# Edits to a nanobody designed against a PIN domain-containing protein

The target is a PIN domain-containing protein from Euryarchaeota: MIVLDASVIIDSLLPKMRDRYKKSSELLETVSKRGIAIHAPMILKIELASVLSRKKGANIVRRFVDELISEIELISEENLVVAAYNLAFEVKGRAVDLYYITATKLTGSILITNDKIMAKNANKCGVEAYYLIEEFDDVLKRIKEISELS

The starting binder is a nanobody (VHH): QVQLQQSGGGLVQAGGSLRLSCAASGRSYGTNYIGWFRQAPGKEREFVGGIRSINDETTYADSVRGRFTISRDDAKATVYLQMNSLKPEDTAVYYCATLRPFYTPDSLEGYKIWGQGTQVTVSS

This is the structural model for those sequences.
Amino acid sequence: MIVLDASVIIDSLLPKMRDRYKKSSELLETVSKRGIAIHAPMILKIELASVLSRKKGANIVRRFVDELISEIELISEENLVVAAYNLAFEVKGRAVDLYYITATKLTGSILITNDKIMAKNANKCGVEAYYLIEEFDDVLKRIKEISELS
Amino acid sequence: QVQLQQSGGGLVQAGGSLRLSCAASGRSYGTNYIGWFRQAPGKEREFVGGIRSINDETTYADSVRGRFTISRDDAKATVYLQMNSLKPEDTAVYYCATLRPFYTPDSLEGYKIWGQGTQVTVSS
């Protein structure tokens, strides 16, 4: 299983980002074709809606976000908040980082992100995490290993 | 469920123009990216171009770039394929289809819901 954050999904929608777009869209297609489950904390829905609503009206954004998250196993905050709160005393990280790190621990997943700070904070917590942009080949190798163990 | 109803098409002389329409009905969740494909007799279905609703980004196959234009009318839930400077080699059945999340636009296997097809015939 894997955990993805909003940065990977957003970059996969923006062809003008070139390298970020190519790596993110290739990752997402690979995960989907291999049937690997994608998990994320519920805050992902809010992050996507917030970023995407800057360009389009609410009805289009709502439909688009609903379609994206239909492919993702969202973890409610009630299942994460206590562990994320306790983690805040072990690692100096942003609140959103703690939710993603906790979700990754809870599901026994790996964390893949285009946010270098989130990846760094996750590794400090003993979570297997990758900054996709600089570690793309390692991530693809790891994805193939995960799908072969299923 | 989403249904895709195609319209337009027909017979046109080389150098002419046609506009194809692809209207989504039912639940609209699968219309966030609409791709256009074409299939000539005896050939495999090939990607022509498409449009993503959230950012209006369009993609075109090299064989049609500069001649074909894809646009959306959100109020009508309709995507258009404007075909200009048509050539006999553009003759095919044209299909619109919806792309699943996380597939790339030119990946045929990512398209689940297809329109019924529209014949375009370009005479010399």

The site is largely helical. In the starting design, CDR1 faces target Arg63, Phe64 and Glu67, while CDR2 spans target Leu13, Pro15, Leu52, Lys56, Val61 and Phe64. CDR3 reaches a hydrophobic patch that includes target Ile9, Leu28, Ile38, Leu68 and Ile72, bordered by target Glu29, Lys33 and Glu71.

All structures and binding effects described here are predicted by computation, and none has been measured. Residues are numbered sequentially along each chain, without an antibody numbering scheme, and belong to the binder unless assigned to the target. Each candidate is made from the running best and compared with it, beginning with the starting design.

## Phe102Tyr/Glu109Trp

The CDR3 candidate Phe102Tyr/Glu109Trp is a poorer predicted binder and is set aside. Phe102 lies against target Ile9, Leu28, Ile38, Leu68, Glu71 and Ile72. Tyrosine adds a hydrogen bond to the backbone of target Leu68 but loses target Ile38 and Ile72, suggesting that a hydroxyl fits this hydrophobic patch badly. Trp109 also gives up the glutamate's salt bridge with target Lys33, so either edit could be responsible.

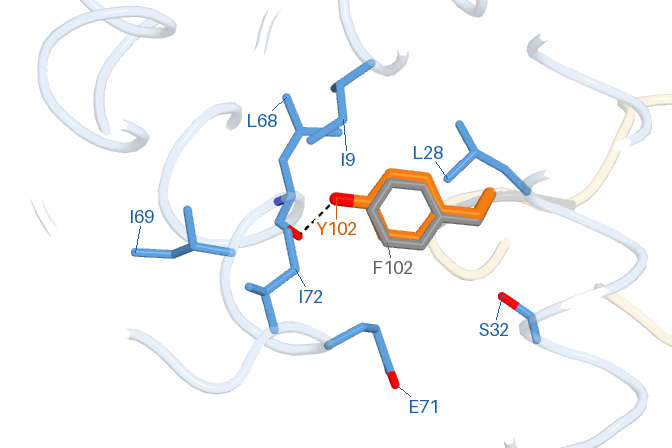
Phe102Tyr near target Ile9, Leu28, Leu68 and Ile72, with the old side chain in gray, the new one in orange and target residues in blue. In every panel, a dashed line is a polar contact in that particular model; the text follows the consensus of the predictions, so the two can differ.

## Pro101Asp/Phe102Tyr

With Pro101Asp/Phe102Tyr, predicted binding is much weaker, and the pair is rejected. Pro101 rests on target Glu67, Leu68 and Glu71; aspartate puts a negative charge beside both glutamates, where repulsion is likely. Tyr102 loses target Ile9 as well as Ile38 and Ile72, and the salt bridge from Arg100 to target Glu71 disappears. The two edits' contributions cannot be separated.

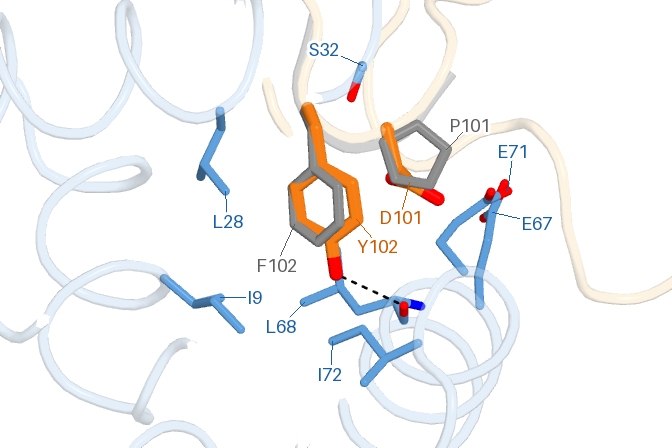
Pro101Asp/Phe102Tyr with target Ile9, Leu28, Glu67, Leu68, Glu71 and Ile72.

## Asn32Thr/Thr104Ile

Asn32Thr/Thr104Ile is computed to be unfavorable and is not retained. In CDR1, Thr32 still touches target Phe64 and hydrogen-bonds to target Glu67, though it no longer packs against the latter. In CDR3, isoleucine lacks the hydroxyl of Thr104, and the position's hydrogen bonds to target Glu29 vanish, along with the one from Ser107. Depriving that carboxylate of its partners is a plausible cause.

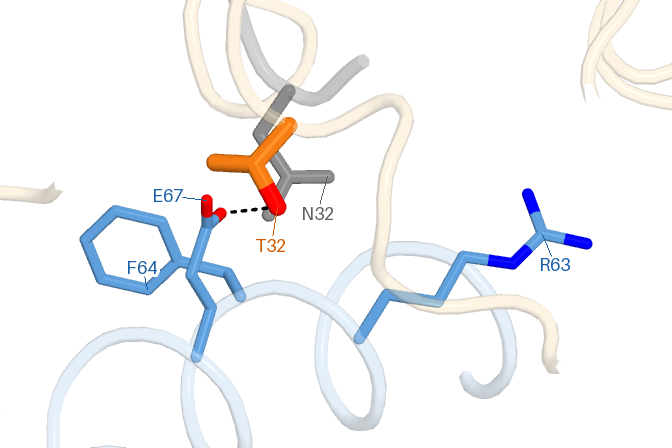
Asn32Thr beside target Arg63, Phe64 and Glu67.

## Tyr29Arg/Ser53Ile

Tyr29Arg/Ser53Ile leaves predicted binding essentially unchanged, so the starting design stands. Tyr29 in CDR1 lies against target Arg63, whereas the like-charged arginine only grazes it. Position 53 in CDR2 makes marginal contact with target Lys56 and Ile60 as either serine or isoleucine. Neither original side chain appears essential.

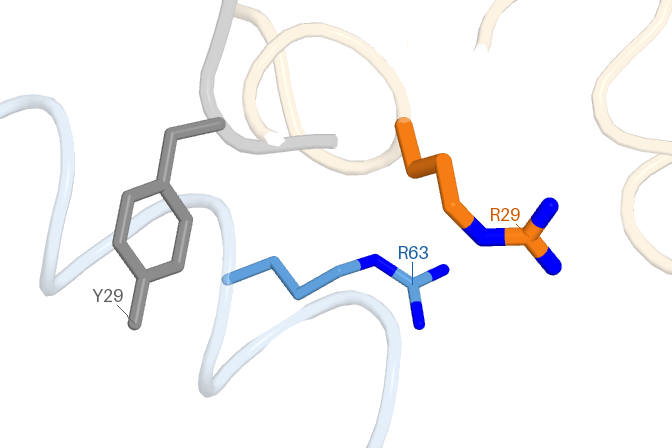
Tyr29Arg near target Arg63, with the old binder superimposed on the new pose.

## Tyr29His/Glu57His

Tyr29His/Glu57His is a better predicted binder and becomes the running best. His29 only brushes target Arg63 and Glu67, trading away the tyrosine's packing. In CDR2, His57 rests on target Pro15 as the glutamate did. Removing a charge beside that nonpolar ring might help, but the contacts do not explain the gain or assign it to either histidine.

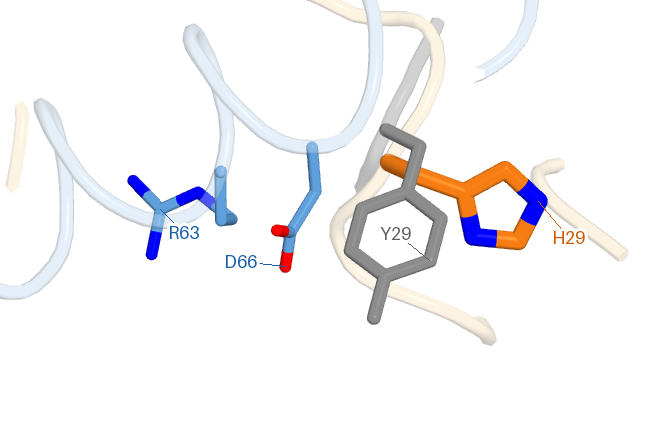
Tyr29His near target Arg63 and Asp66.

## Ile54Val/Asp106Gly

The candidate Ile54Val/Asp106Gly is predicted to bind about as tightly as the running best and is not adopted. Ile54 in CDR2 sits against target Leu52, Lys56, Val61 and Phe64. The shorter valine keeps only target Leu52 and Phe64, which may be enough hydrophobic contact. Position 106 in CDR3 has no persistent partner before or after. The salt bridge from Arg100 to target Glu71 is lost without evident cost.

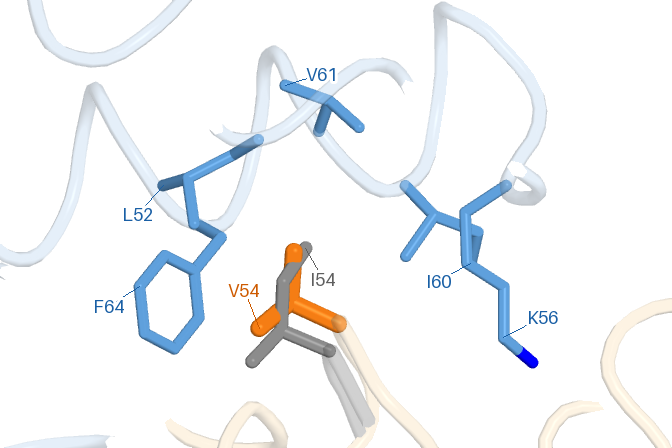
Ile54Val among target Leu52, Lys56, Ile60, Val61 and Phe64.

## His29Phe/Ser107Tyr

His29Phe/Ser107Tyr is computed to be roughly neutral, and the running best is unchanged. Phe29 gains a hydrogen bond to target Arg63 through its backbone. In CDR3, the serine's hydrogen bond to target Glu29 gives way to a tyrosine lying against target Lys33. Glu109 stops packing on that lysine, and Asn32 loses contacts with target Glu67. Gains and losses may simply cancel.

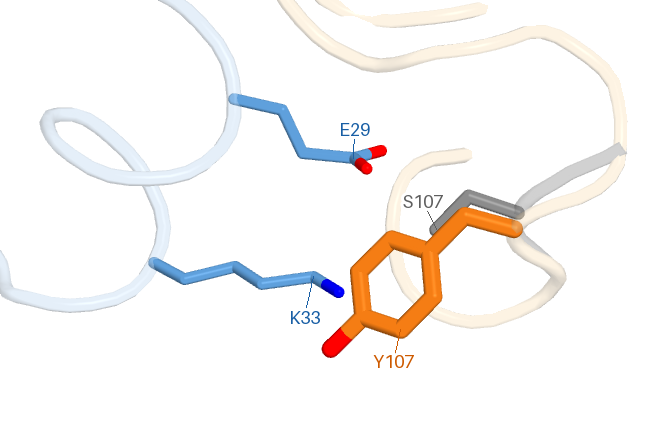
Ser107Tyr with target Glu29 and Lys33.

## Arg100Lys

Arg100Lys alone makes no appreciable difference to predicted binding and is not carried forward. The arginine in CDR3 forms a salt bridge with target Glu71, which lysine scarcely reaches. The bridge therefore seems dispensable, at least while a positive charge remains near this acidic part of the site.

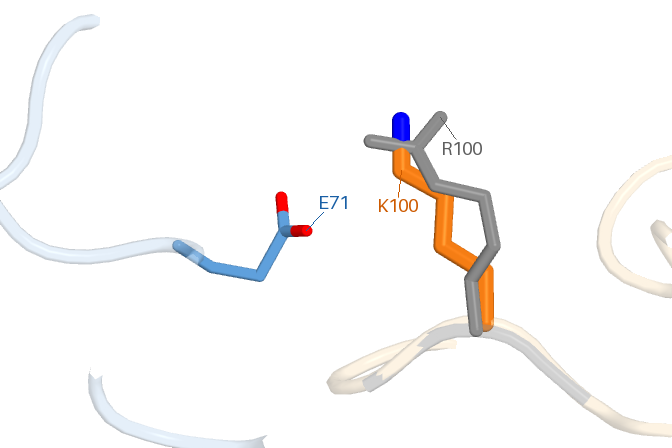
Arg100Lys beside target Glu71.

## Arg100Asn/Ser107Tyr

Arg100Asn/Ser107Tyr is predicted to bind far more weakly and is discarded. Asn100 offers target Glu71 a neutral hydrogen bond in place of the salt bridge, and Tyr107 again exchanges target Glu29 for Lys33. Phe102 loses target Ile9, while framework Asp74 switches its salt bridge from target Lys56 to Arg63. Since Tyr107 was tolerated alongside Phe29, suspicion falls on the lost charge at position 100, although no candidate isolates it.

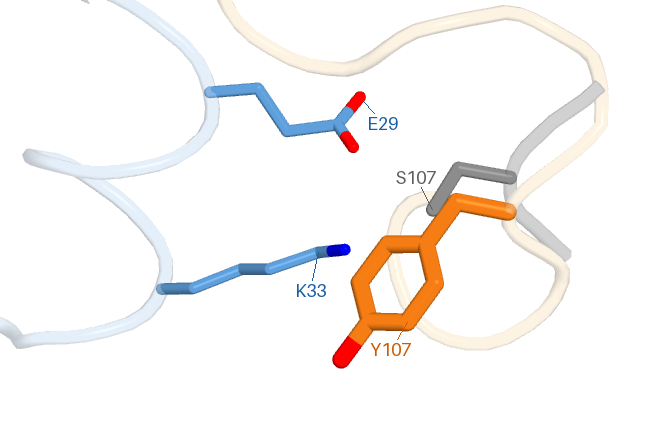
Ser107Tyr near target Glu29 and Lys33.

## Asp56Tyr

Predicted binding is weaker with Asp56Tyr, so the aspartate stays. This CDR2 residue forms a salt bridge with target Lys56, which the uncharged tyrosine hardly contacts. Ile54 also loses target Leu52, Phe102 loses target Leu68, and Asn32 loses its hydrogen bond to target Glu67. The charge pair may thus help to seat the wider interface.

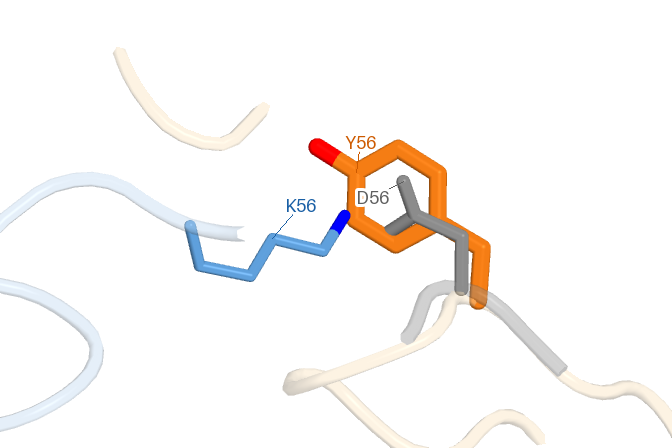
Asp56Tyr next to target Lys56.

## Ile54Phe/Thr104Tyr

Ile54Phe/Thr104Tyr gives a much poorer predicted binder and is dropped. Phe54 keeps target Leu52, Lys56 and Phe64 but exchanges target Val61 for Lys55, and Asp74 loses its salt bridge with target Lys56. Tyr104 reaches the backbone of target Glu26, but gives up the threonine's side-chain hydrogen bond to target Glu29. Either ring may be too bulky for its place, despite the new contacts.

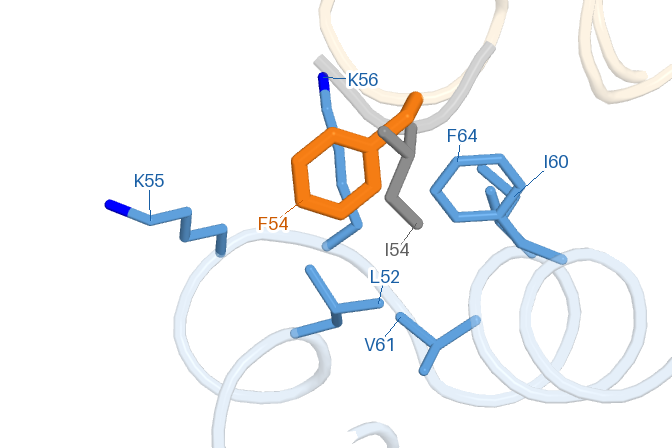
Ile54Phe among target Leu52, Lys55, Lys56, Ile60, Val61 and Phe64.

## Ser28Gly/Thr31Asp

The CDR1 candidate Ser28Gly/Thr31Asp is predicted to bind more tightly and becomes the running best. Glycine surrenders the serine's contact with target Arg63, but Asp31 forms a salt bridge with that arginine, where threonine had only skimmed target Glu67. His29 now lies against target Asp66, and the Ser53 backbone hydrogen-bonds to target Lys56. The new charge pair is the likeliest explanation, though glycine's flexibility may contribute.

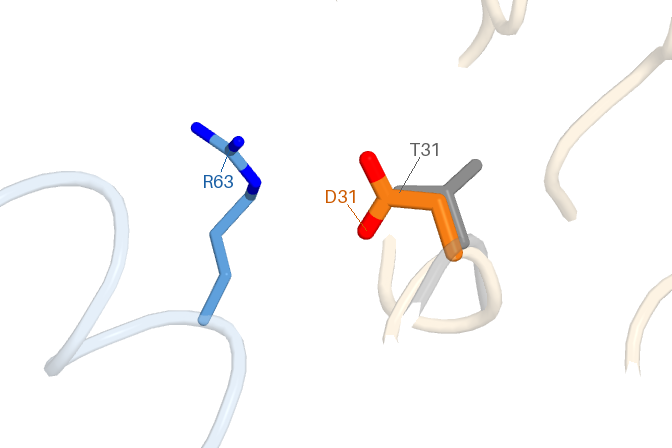
Thr31Asp beside target Arg63.

## Ile54Asn

Ile54Asn is computed to be strongly unfavorable and is rejected. Of the isoleucine's partners, target Leu52, Lys56, Val61 and Phe64, asparagine retains only the phenylalanine. The neighboring hydrogen bond from Ser53 to target Lys56 also breaks. The amide is close to isoleucine in size, so its polarity is probably what suits this largely nonpolar surface so poorly.

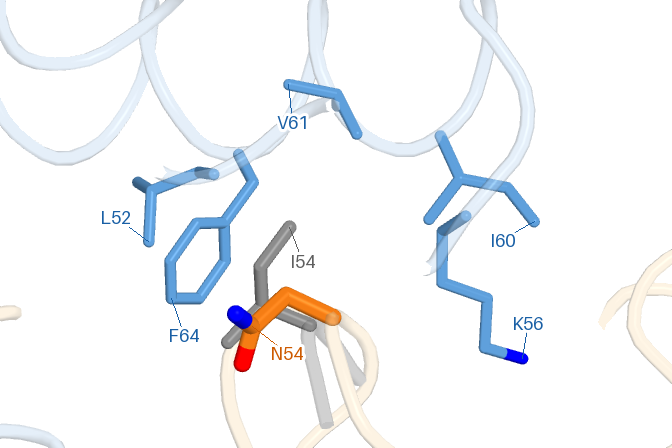
Ile54Asn with target Leu52, Lys56, Ile60, Val61 and Phe64.

## Pro101Ile/Lys112Asn

With Pro101Ile/Lys112Asn, predicted binding stays about level, and neither edit is kept. Ile101 preserves the proline's contacts with target Glu67, Leu68 and Glu71 and adds target Phe64. Position 112 in CDR3 has no lasting target contact in either form. Hydrogen bonds from Gly30 and Asn32 to target Glu67, and from Asn32 to target Phe64, are lost, perhaps offsetting the extra packing. Proline itself does not seem to be required.

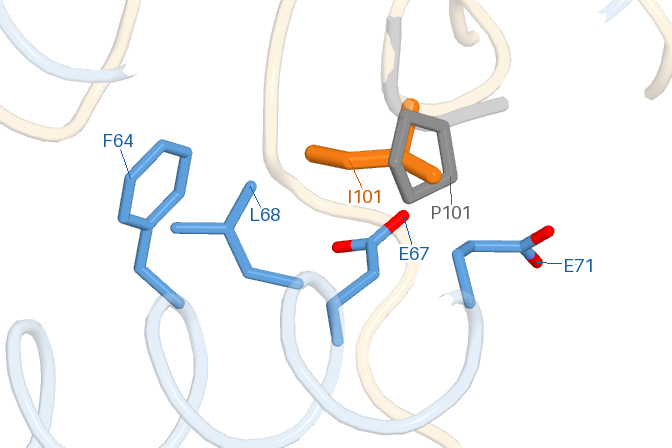
Pro101Ile with target Phe64, Glu67, Leu68 and Glu71.

## Leu99Phe

Leu99Phe makes predicted binding much weaker and is not retained. Leu99 in CDR3 is only just within reach of target Glu67, and phenylalanine makes no stable target contact. CDR1 changes nonetheless: Gly30 and Asn32 lose backbone hydrogen bonds to target Glu67, and Asn32 bonds to the backbone of target Arg63 instead of Phe64. The larger ring may act indirectly, by disturbing the adjacent loop.

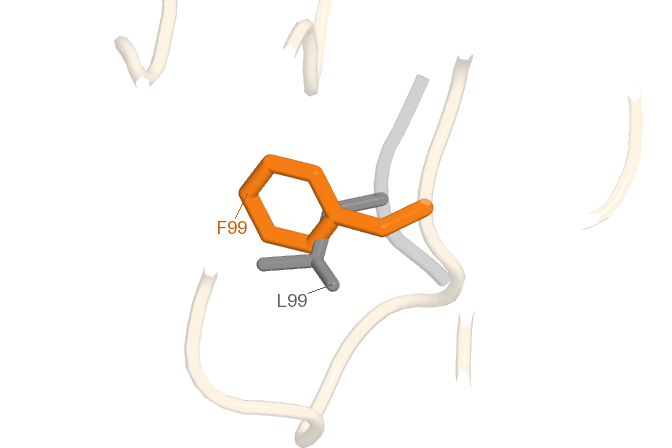
Leu99Phe, with no target residue close enough to be drawn.

## Ile54Thr

Ile54Thr is a poorer predicted binder, so isoleucine remains. Like asparagine, threonine touches only target Phe64, and CDR1 loses contacts with target Phe64, Asp66 and Glu67. Threonine resembles valine in shape, yet valine kept target Leu52 and was tolerated in an earlier paired edit. The comparison again points to polarity as the problem.

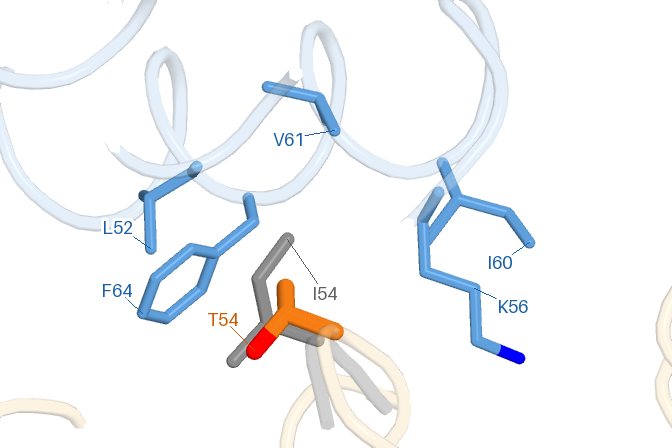
Ile54Thr among target Leu52, Lys56, Ile60, Val61 and Phe64.

## Asn32Gly

With Asn32Gly, predicted binding is stronger, and this candidate becomes the running best. Asparagine packed against and hydrogen-bonded to both target Phe64 and Glu67. Glycine keeps only a backbone hydrogen bond to the glutamate, and Gly30 loses its own. These diminished contacts do not account for the improvement. Glycine may relieve strain or crowding in CDR1, which threonine would be unlikely to do.

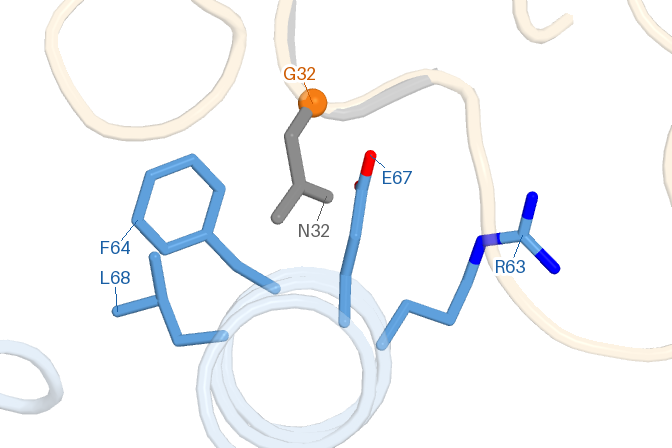
Asn32Gly near target Arg63, Phe64, Glu67 and Leu68.

## The final design and what the site favors

The best design overall carries Ser28Gly/Tyr29His/Thr31Asp/Asn32Gly/Glu57His: QVQLQQSGGGLVQAGGSLRLSCAASGRGHGDGYIGWFRQAPGKEREFVGGIRSINDHTTYADSVRGRFTISRDDAKATVYLQMNSLKPEDTAVYYCATLRPFYTPDSLEGYKIWGQGTQVTVSS

It is a far better predicted binder than the starting design, and its interface is modelled with confidence.

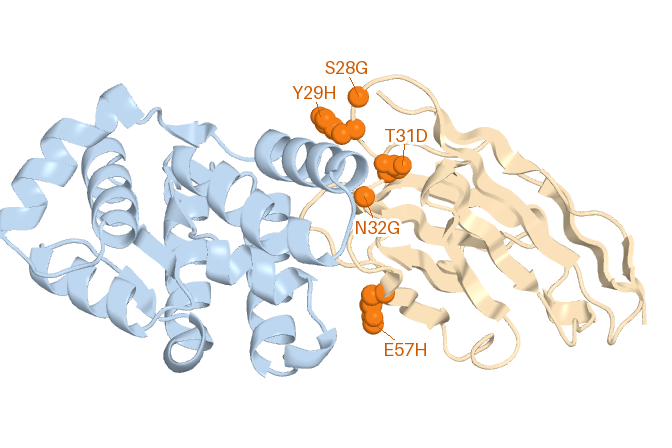
The final complex, with the target in pale blue, the binder in pale orange and side chains that differ from the start as orange spheres.

The predictions favor two hydrophobic anchors. Position 54 suits a medium-sized aliphatic side chain against target Leu52, Val61 and Phe64. Position 102 appears to suit phenylalanine among target Ile9, Leu28, Ile38, Leu68 and Ile72, although tyrosine was tried only in pairs. Beside it, position 101 accepts proline or isoleucine.

Around these anchors, the predictions favor complementary polar groups: Asp56 for target Lys56 and, less certainly, Asp31 for target Arg63, a basic residue at 100 near target Glu71, Thr104 for target Glu29 and Glu109 for target Lys33. CDR1 does best with glycine at 32, meeting target Glu67 through its backbone. Gly28, His29 and His57 are supported only as parts of pairs.

The modelled results argue against polar residues at 54 and an aromatic ring at 56 or 99. Paired edits also caution against an acid at 101, tyrosine at 102, and large side chains replacing Ile54 or Thr104.